The target is a heavy metal-binding domain-containing protein from Tessaracoccus.

Target sequence (possibly one domain of the protein): MTVPHPGPPAGPGPLPRPRPRPISPQPQRDIEPRRPSFVSYPVTVATTEFIPGREVVAVIGMVMGVATRPGDLAHNPEMAFIATAARQDAVGAMVLQAREAGADAVVGVRFDSGKLSEAVTELMAYGTAVRLRPL

Starting nanobody, numbered sequentially along the chain: QVQLVESGGGLVQAGGSLRLSCAASGITSSINNMGWYRQAPGKERELVAGIFVFTGNTYYADSVKGRFTISRDNAKNTVYLQMNSLKPEDTAVYYCAAFVFTIGARFYWGQGTQVTVSS

Computed backbone of the complex, before any changes:
Amino acid sequence: MTVPHPGPPAGPGPLPRPRPRPISPQPQRDIEPRRPSFVSYPVTVATTEFIPGREVVAVIGMVMGVATRPGDLAHNPEMAFIATAARQDAVGAMVLQAREAGADAVVGVRFDSGKLSEAVTELMAYGTAVRLRPL
Amino acid sequence: QVQLVESGGGLVQAGGSLRLSCAASGITSSINNMGWYRQAPGKERELVAGIFVFTGNTYYADSVKGRFTISRDNAKNTVYLQMNSLKPEDTAVYYCAAFVFTIGARFYWGQGTQVTVSS
């Protein structure tokens, strides 16, 4: 055994209700609403017009990606997660378009949304695909 | 163009399980998200579950959370709906759907597969 540095002492007695323990995959019975997580894209994505340490050497053009989500989320406990996940996926679609065009990054990223029907909301991400070089 | 082929429907007793499959073919690289909808006689078609293709995030109608699980096999462009703890109110025609963004936004639908849950 390596030298045991004392961490904090074992905690006080058990809390009354330990909540989610990811011990093993199992059916979802008492699920907390999921929170959105950070998504890393294969092409740099920024809401700014520039990327520190890099220089824009060409504008390829405008790129955009679209996702849809259910229009009626008012009574869904996961509505915030779904709304964010849809936007993250719209960015993913935009990034794939940019990558096919040979972009190093997409800058100036913005969103737009619209109602396709009462049941469906369209979410669009758009931005400028650029080529970069290091400074 | 995208074609969707569903399978796995049938008759099952309440409390039982079924697994639906939906295979997508054609120009599948343009699919942004996929999902399952259902329609019972005399009712409007409603969302059951969806999956975002890029991130893999899933979402569910409140009525099926904890009982149904959507998943996707990225290599085969196939989505699955595992339906556990089935209830008579789950009886419906289940439709696979794909949202495709190319020149414009399009939904493609499968022909549907019947799920009947007996009490």

All structures here were computed rather than measured, and every outcome is a prediction drawn from the modeled interface.

The first variant carried N32V in CDR1 and F54Y in CDR2. Its predicted affinity seemed about the same as that of the starting design, which remained the parent. N32 had hydrogen-bonded to the backbone of target V66, whereas valine, with no polar group, only grazed V66 and D89. In a shifted pose, Y54 kept the backbone hydrogen bond to target D89 and lay against D89 and G92, but lost the contacts with Y41 and L96. These losses had no evident net cost.

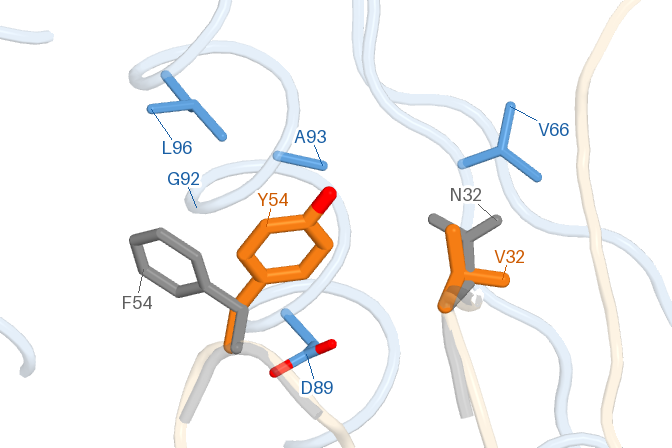
N32V and F54Y near target V66, D89 and L96, with the old binder laid onto the new pose (old side chains gray, new ones orange, target residues blue). The close-ups each come from a single predicted structure, whose polar contacts are dashed; the text goes by what most predictions agree on, which may be fewer bonds.

Next came F52Y and N57Q, both in CDR2. The model suggested higher affinity than before, and this variant became the parent. Y52 still lay against A85, A86 and D89 on the target's helix, but also reached A67 and hydrogen-bonded to the backbone of T68 on a neighboring strand. The longer Q57 kept its contacts with target F81 and A85 and added a hydrogen bond to Q88. The pose shifted, and either new bond could have helped.

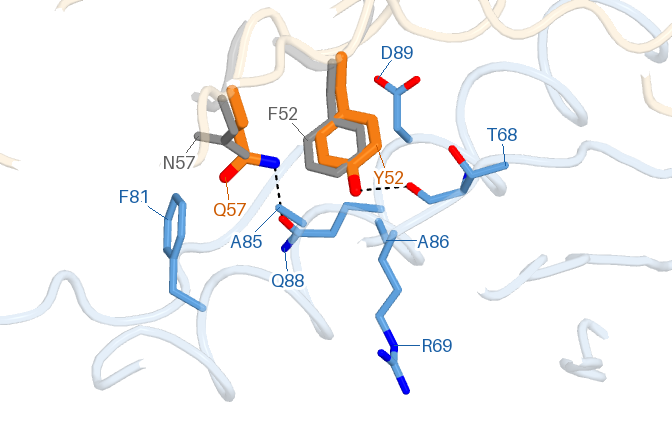
F52Y and N57Q with target T68, F81, A85, Q88 and D89.

The variant with Y52L and T55S in CDR2 was predicted to engage the target less strongly than the parent. Leucine covered the same three helix residues but lost target A67 and the bond to T68. Serine kept both hydrogen bonds to target D89 but, lacking threonine's methyl group, no longer touched Q88. The binder moved, and its Q57 and T58 also lost hydrogen bonds, so the damage probably extended beyond the mutated sites.

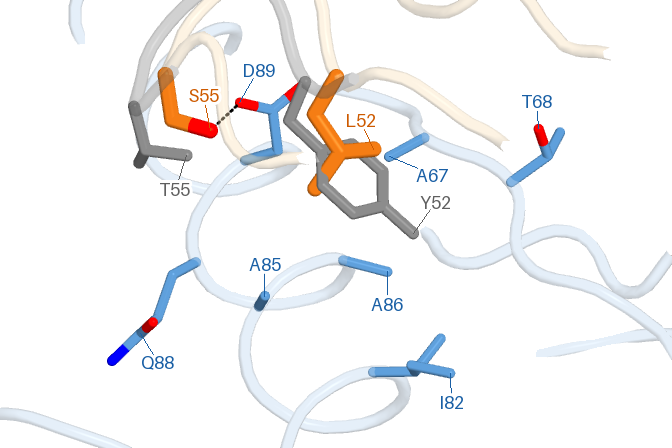
Y52L and T55S with target A67, T68, Q88 and D89.

Introduced into the same parent, Y52N and T55V severely compromised predicted affinity. No reliable pose emerged, so only the old contacts offer clues. Asparagine is probably too short to span the target's helix and strand as tyrosine did. Valine has threonine's shape but no hydroxyl to offer target D89.

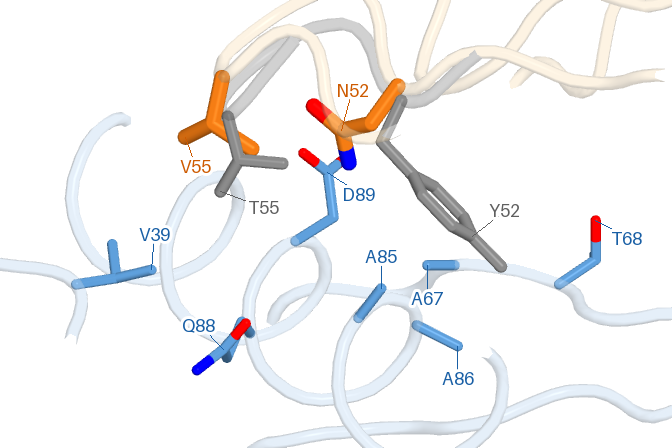
Y52N and T55V laid onto the parent's pose, near target T68, A85 and D89.

Q57W with T58P, again in CDR2, gave a binder that was likely looser than the parent, according to the model. Tryptophan gave up the hydrogen bond to target Q88 and spread across R34, R35 and P36 as well as F81 and A85. T58 had bonded to target R34 through both backbone and side chain, while proline, with neither an amide hydrogen nor a hydroxyl, hardly reached it. The pose shifted, and the framework lost its contacts with target N76 and P77. The extra aromatic surface apparently could not compensate.

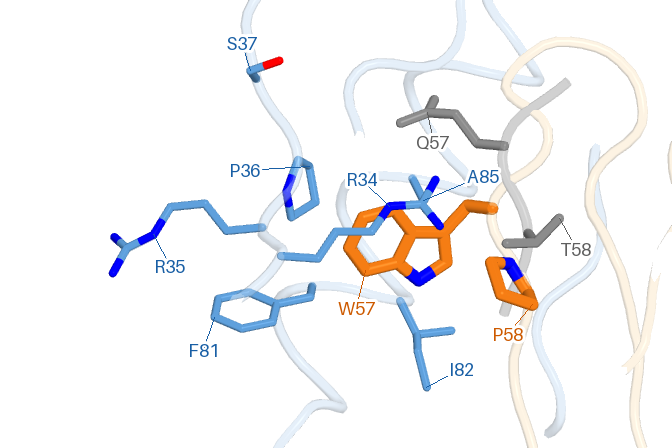
Q57W and T58P with target R34, R35, P36 and F81.

For Q57M and Y59W, the computed verdict was strongly destabilizing for binding. The model could not place this binder with confidence. Methionine could not have replaced glutamine's hydrogen bond to target Q88. Y59, at the end of CDR2, had rested against target P70 and I82, where a larger ring may not fit.

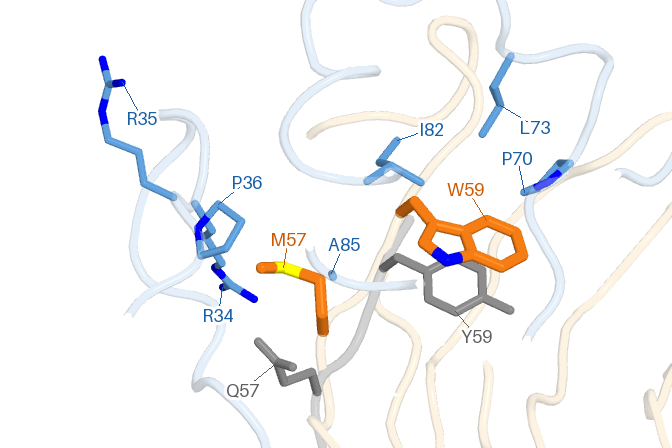
Q57M and Y59W with target R34, P70, I82 and A85.

The following variant combined T55D with A105L in CDR3. Its predicted affinity appeared far lower than the parent's, and it had no dependable pose. T55 had hydrogen-bonded to target D89, so aspartate would bring two negative charges together. A105 had touched target L116, and leucine may have crowded that spot. Either could account for the result.

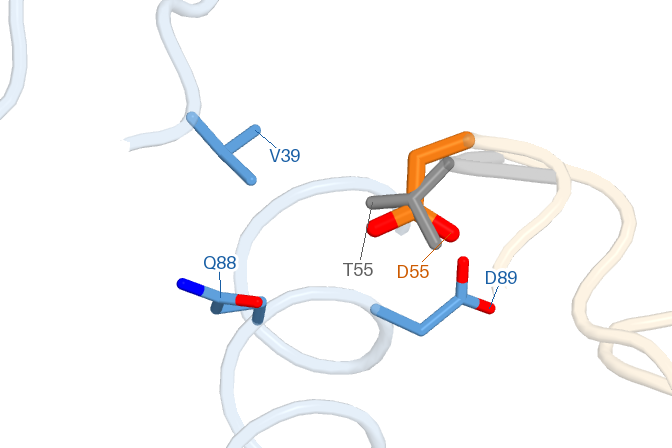
T55D laid onto the parent's pose, beside target V39, Q88 and D89.

N33R in CDR1 was then paired with T55S. The model suggested much lower affinity and settled on no convincing arrangement. The short amide of N33 had hydrogen-bonded to target T68, a geometry that a long, charged arginine would struggle to copy. T55S had retained a pose in its earlier pairing, which casts suspicion on the arginine without isolating it.

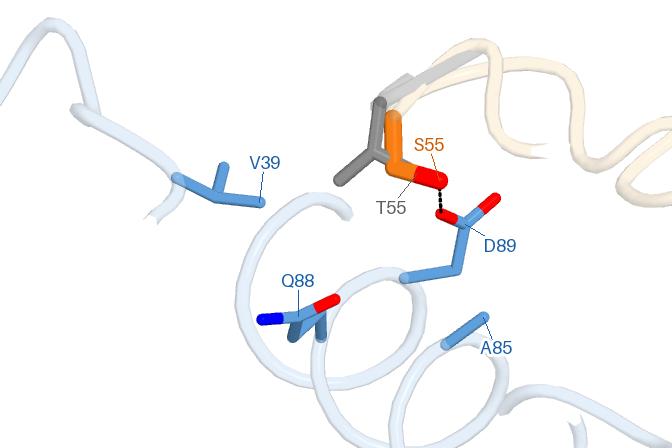
T55S with target V39, A85, Q88 and D89.

With Y52S and T55W, the binder was predicted to engage the target far less strongly than the parent, and its placement was uncertain. Serine has a hydroxyl, but no ring to cover target A85 and A86 or to carry that hydroxyl out to T68. Tryptophan put a bulky ring where a small polar residue had sat against target Q88 and D89.

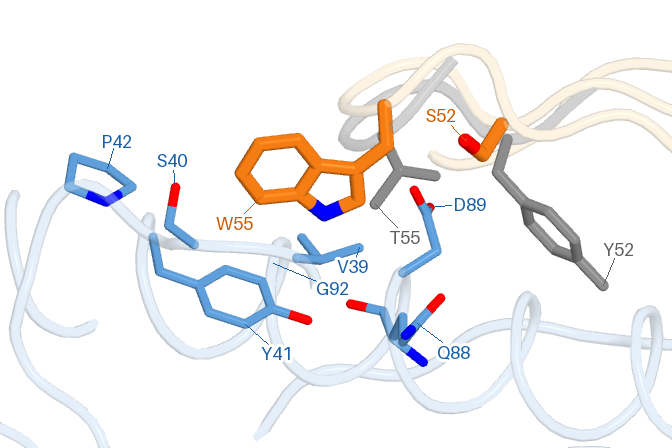
Y52S and T55W laid onto the parent's pose, near target V39, Y41, Q88 and D89.

Introducing V53R and Q57S into CDR2 improved predicted affinity, and this variant took over as the parent. V53 had only brushed target D89, whereas R53 bonded to it through the backbone. A positive charge near that aspartate may be favorable, though no salt bridge was seen. S57 touched only target F81, giving up A85 and the bond to Q88. Binder F54 gained contact with D89, while T55 lost its side-chain bond to it and the framework let go of target N76 and P77. The contacts do not fully explain the gain, but those lost bonds were evidently dispensable here.

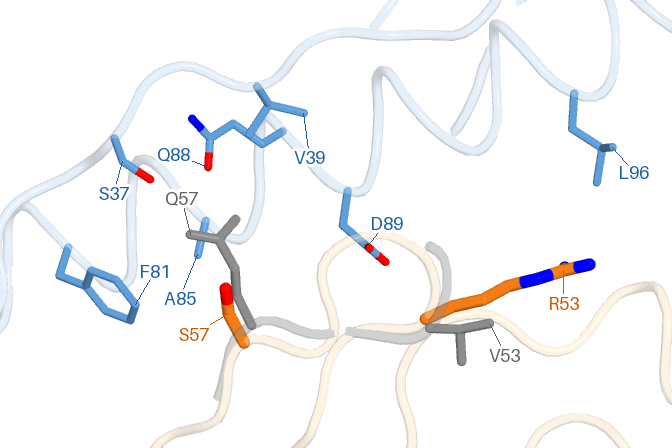
V53R and Q57S with target F81, A85, Q88 and D89.

N32I with F99S in CDR3 was modeled as a likely looser binder than this new parent. Isoleucine traded the hydrogen bond to the backbone of target V66 for nonpolar contact with V66 and A67. F99 had covered target V66, A67 and T68, but serine reached only T68, although it hydrogen-bonded there. Since position 32 had tolerated valine earlier, the lost hydrophobic cover at 99 seems the likelier cause.

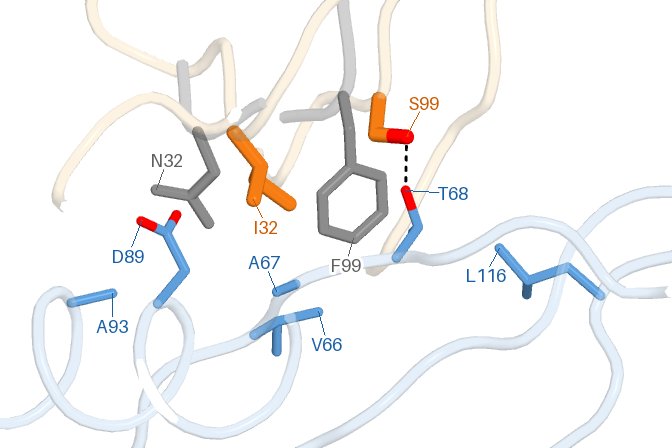
N32I and F99S with target V66, A67, T68 and D89.

The computed verdict on F54Q with F101Y in CDR3 was that they strongly destabilized binding. Q54 kept the backbone bond to target D89 and the contacts with D89, G92 and A93, but lost L96. Y101 still touched target V66 but no longer M64, and the pose shifted. Both mutations gave up a hydrophobic contact without adding a hydrogen bond of their own. Still, the first variant had lost L96 at no clear cost, so that loss alone is a weak explanation.

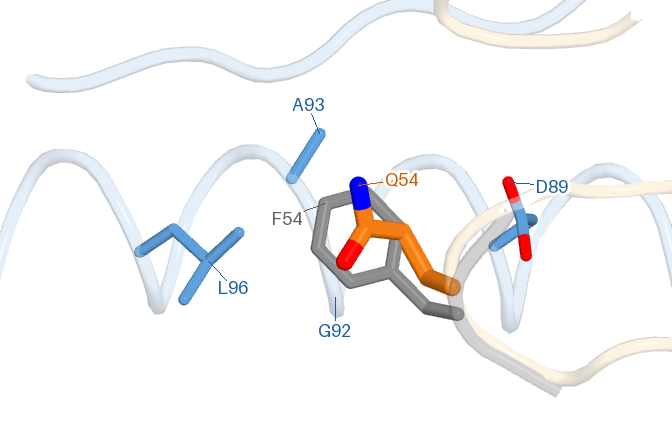
F54Q with target D89, G92, A93 and L96.

Y52F and R53V restored two starting residues. Predicted affinity for this variant seemed far below the parent's. F52 kept the contacts with target A85, A86 and D89 but could not bond to the T68 backbone. V53 retained the backbone bond to D89, as the pose shifted. That points to the tyrosine hydroxyl, the arginine side chain or both as valuable, and suggests that S57 could not sustain the earlier gains by itself.

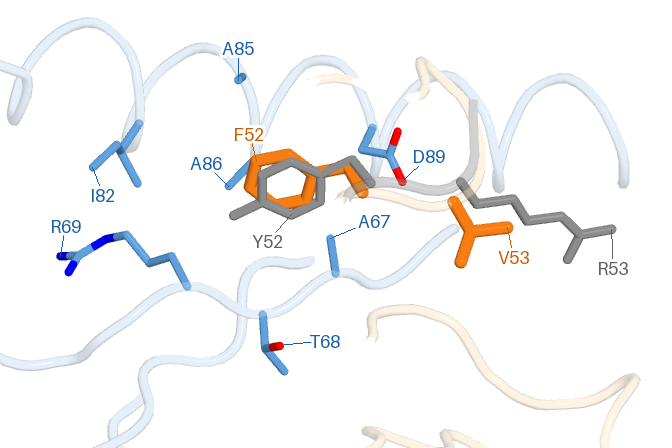
Y52F and R53V with target T68, A85, A86 and D89.

For N33W with F101K, the model suggested an affinity far lower than before, with no trustworthy pose. N33 had bonded to both the backbone and side chain of target T68, a double role that tryptophan is poorly shaped to fill. Lysine placed a charge where F101 had met the nonpolar target residues M64 and V66.

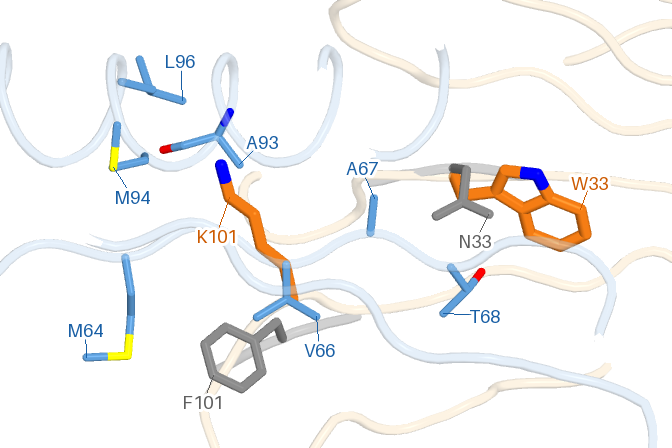
N33W and F101K laid onto the parent's pose, near target M64, V66 and T68.

The variant with F99L and F101Q, both in CDR3, was predicted to engage the target far more strongly than the parent, and replaced it. Leucine covered target V66, A67 and T68 just as phenylalanine had, so no ring was needed there. Q101 hydrogen-bonded to the backbone of target M64 and V66 while lying along G65 and V66. An amide can both donate and accept hydrogen bonds, which suits the exposed backbone of a strand. In the framework, Y37 gained contact with target V120 and Y60 regained its bond to N76. The glutamine's bonds are the most visible explanation, although leucine may have helped the loop settle.

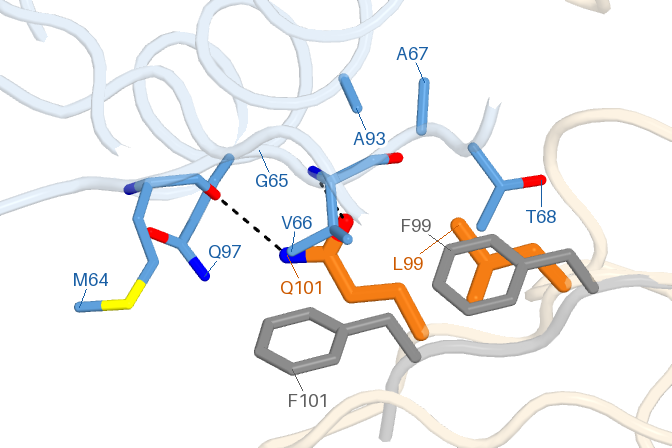
F99L and F101Q with target M64, G65, V66, A67 and T68.

Introduced into that parent, Y59Q and the CDR3 mutation F107L badly compromised predicted affinity. Q59 still touched target P70 and I82, but without a flat ring to lay against them. F107 had spanned target T68, L116 and V120, and leucine kept only V120. Binder T58, Y60 and D62 also lost their hold on target R34, N76 and P77, respectively. One or both rings may have been bracing the wider interface.

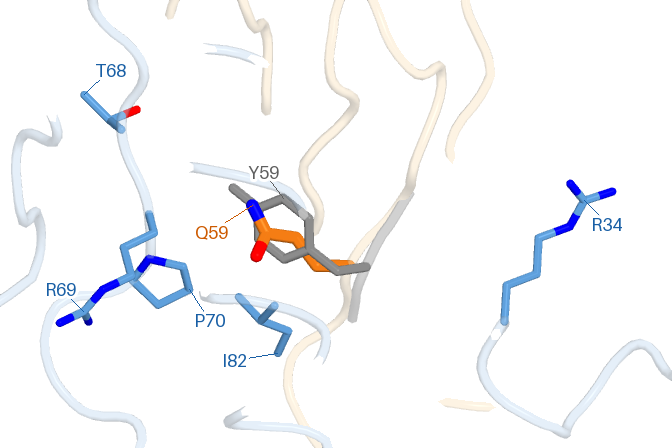
Y59Q with target R34, T68, P70 and I82.

Y52D with L99H was modeled as likely much looser than the parent, and no credible pose was found. Aspartate removed the ring and hydroxyl that had linked the target's helix to T68, and brought a negative charge close to D89. Histidine put a polar ring where leucine had covered target V66 and A67.

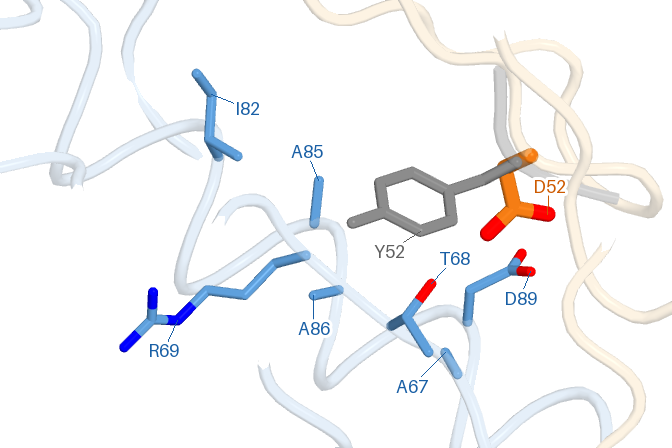
Y52D laid onto the parent's pose, near target T68, A85, A86 and D89.

For N33F with S57L, the predicted verdict was strongly destabilizing for binding, and the model could not position the binder reliably. Phenylalanine could make neither of the side-chain hydrogen bonds an asparagine can offer target T68. Leucine added nonpolar bulk beside target F81. It had that in common with the earlier tryptophan and methionine at 57, though each came with a second mutation.

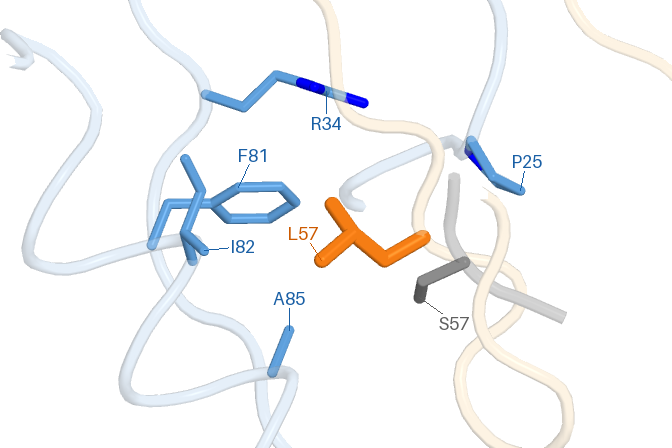
N33F and S57L with target R34, F81, I82 and A85.

The best design overall was the one produced by F99L and F101Q. It carried F52Y, V53R, N57S, F99L and F101Q relative to the start, and was predicted to bind far better, with a confidently modeled interface.

Final sequence: QVQLVESGGGLVQAGGSLRLSCAASGITSSINNMGWYRQAPGKERELVAGIYRFTGSTYYADSVKGRFTISRDNAKNTVYLQMNSLKPEDTAVYYCAALVQTIGARFYWGQGTQVTVSS

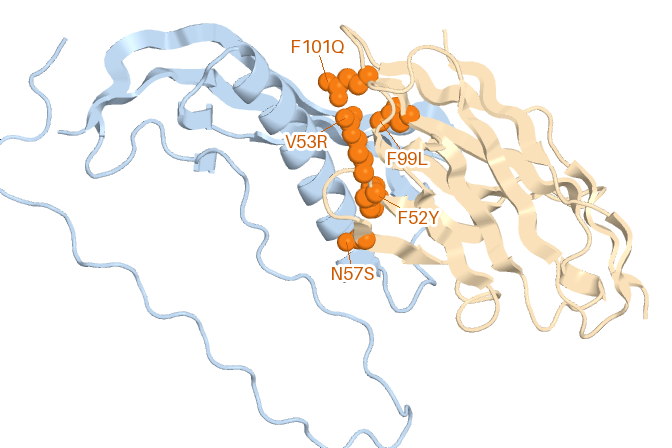
The whole final complex, with the target pale blue, the binder pale orange and the side chains that differ from the start as orange spheres.

The predictions favor a binder that grips both the target's M64–T68 strand and the helix around D89. Every variant changed two residues, so the preferences at single positions are inferences. Along the strand, they favor well-placed hydrogen bonds to the backbone: glutamine at binder position 101 for M64 and V66, and asparagine at 33 and tyrosine at 52 for T68. Position 99 seems to need a hydrophobic side chain, and leucine was enough.

On the helix, the ring of binder Y52 covers A85 and A86, while the backbone of residues 53 to 55 bonds to D89. The favored side chains there were arginine at 53, an aromatic at 54 and threonine at 55, with a small polar residue at 57 beside target F81. Further out, binder Y59 against P70 and I82, and F107 against L116 and V120, look worth keeping.

The predictions argue against acidic residues near target D89, bulky replacements at binder positions 33 and 55, large nonpolar ones at 57, proline at 58, and anything at 52 that gives up tyrosine's ring or hydroxyl.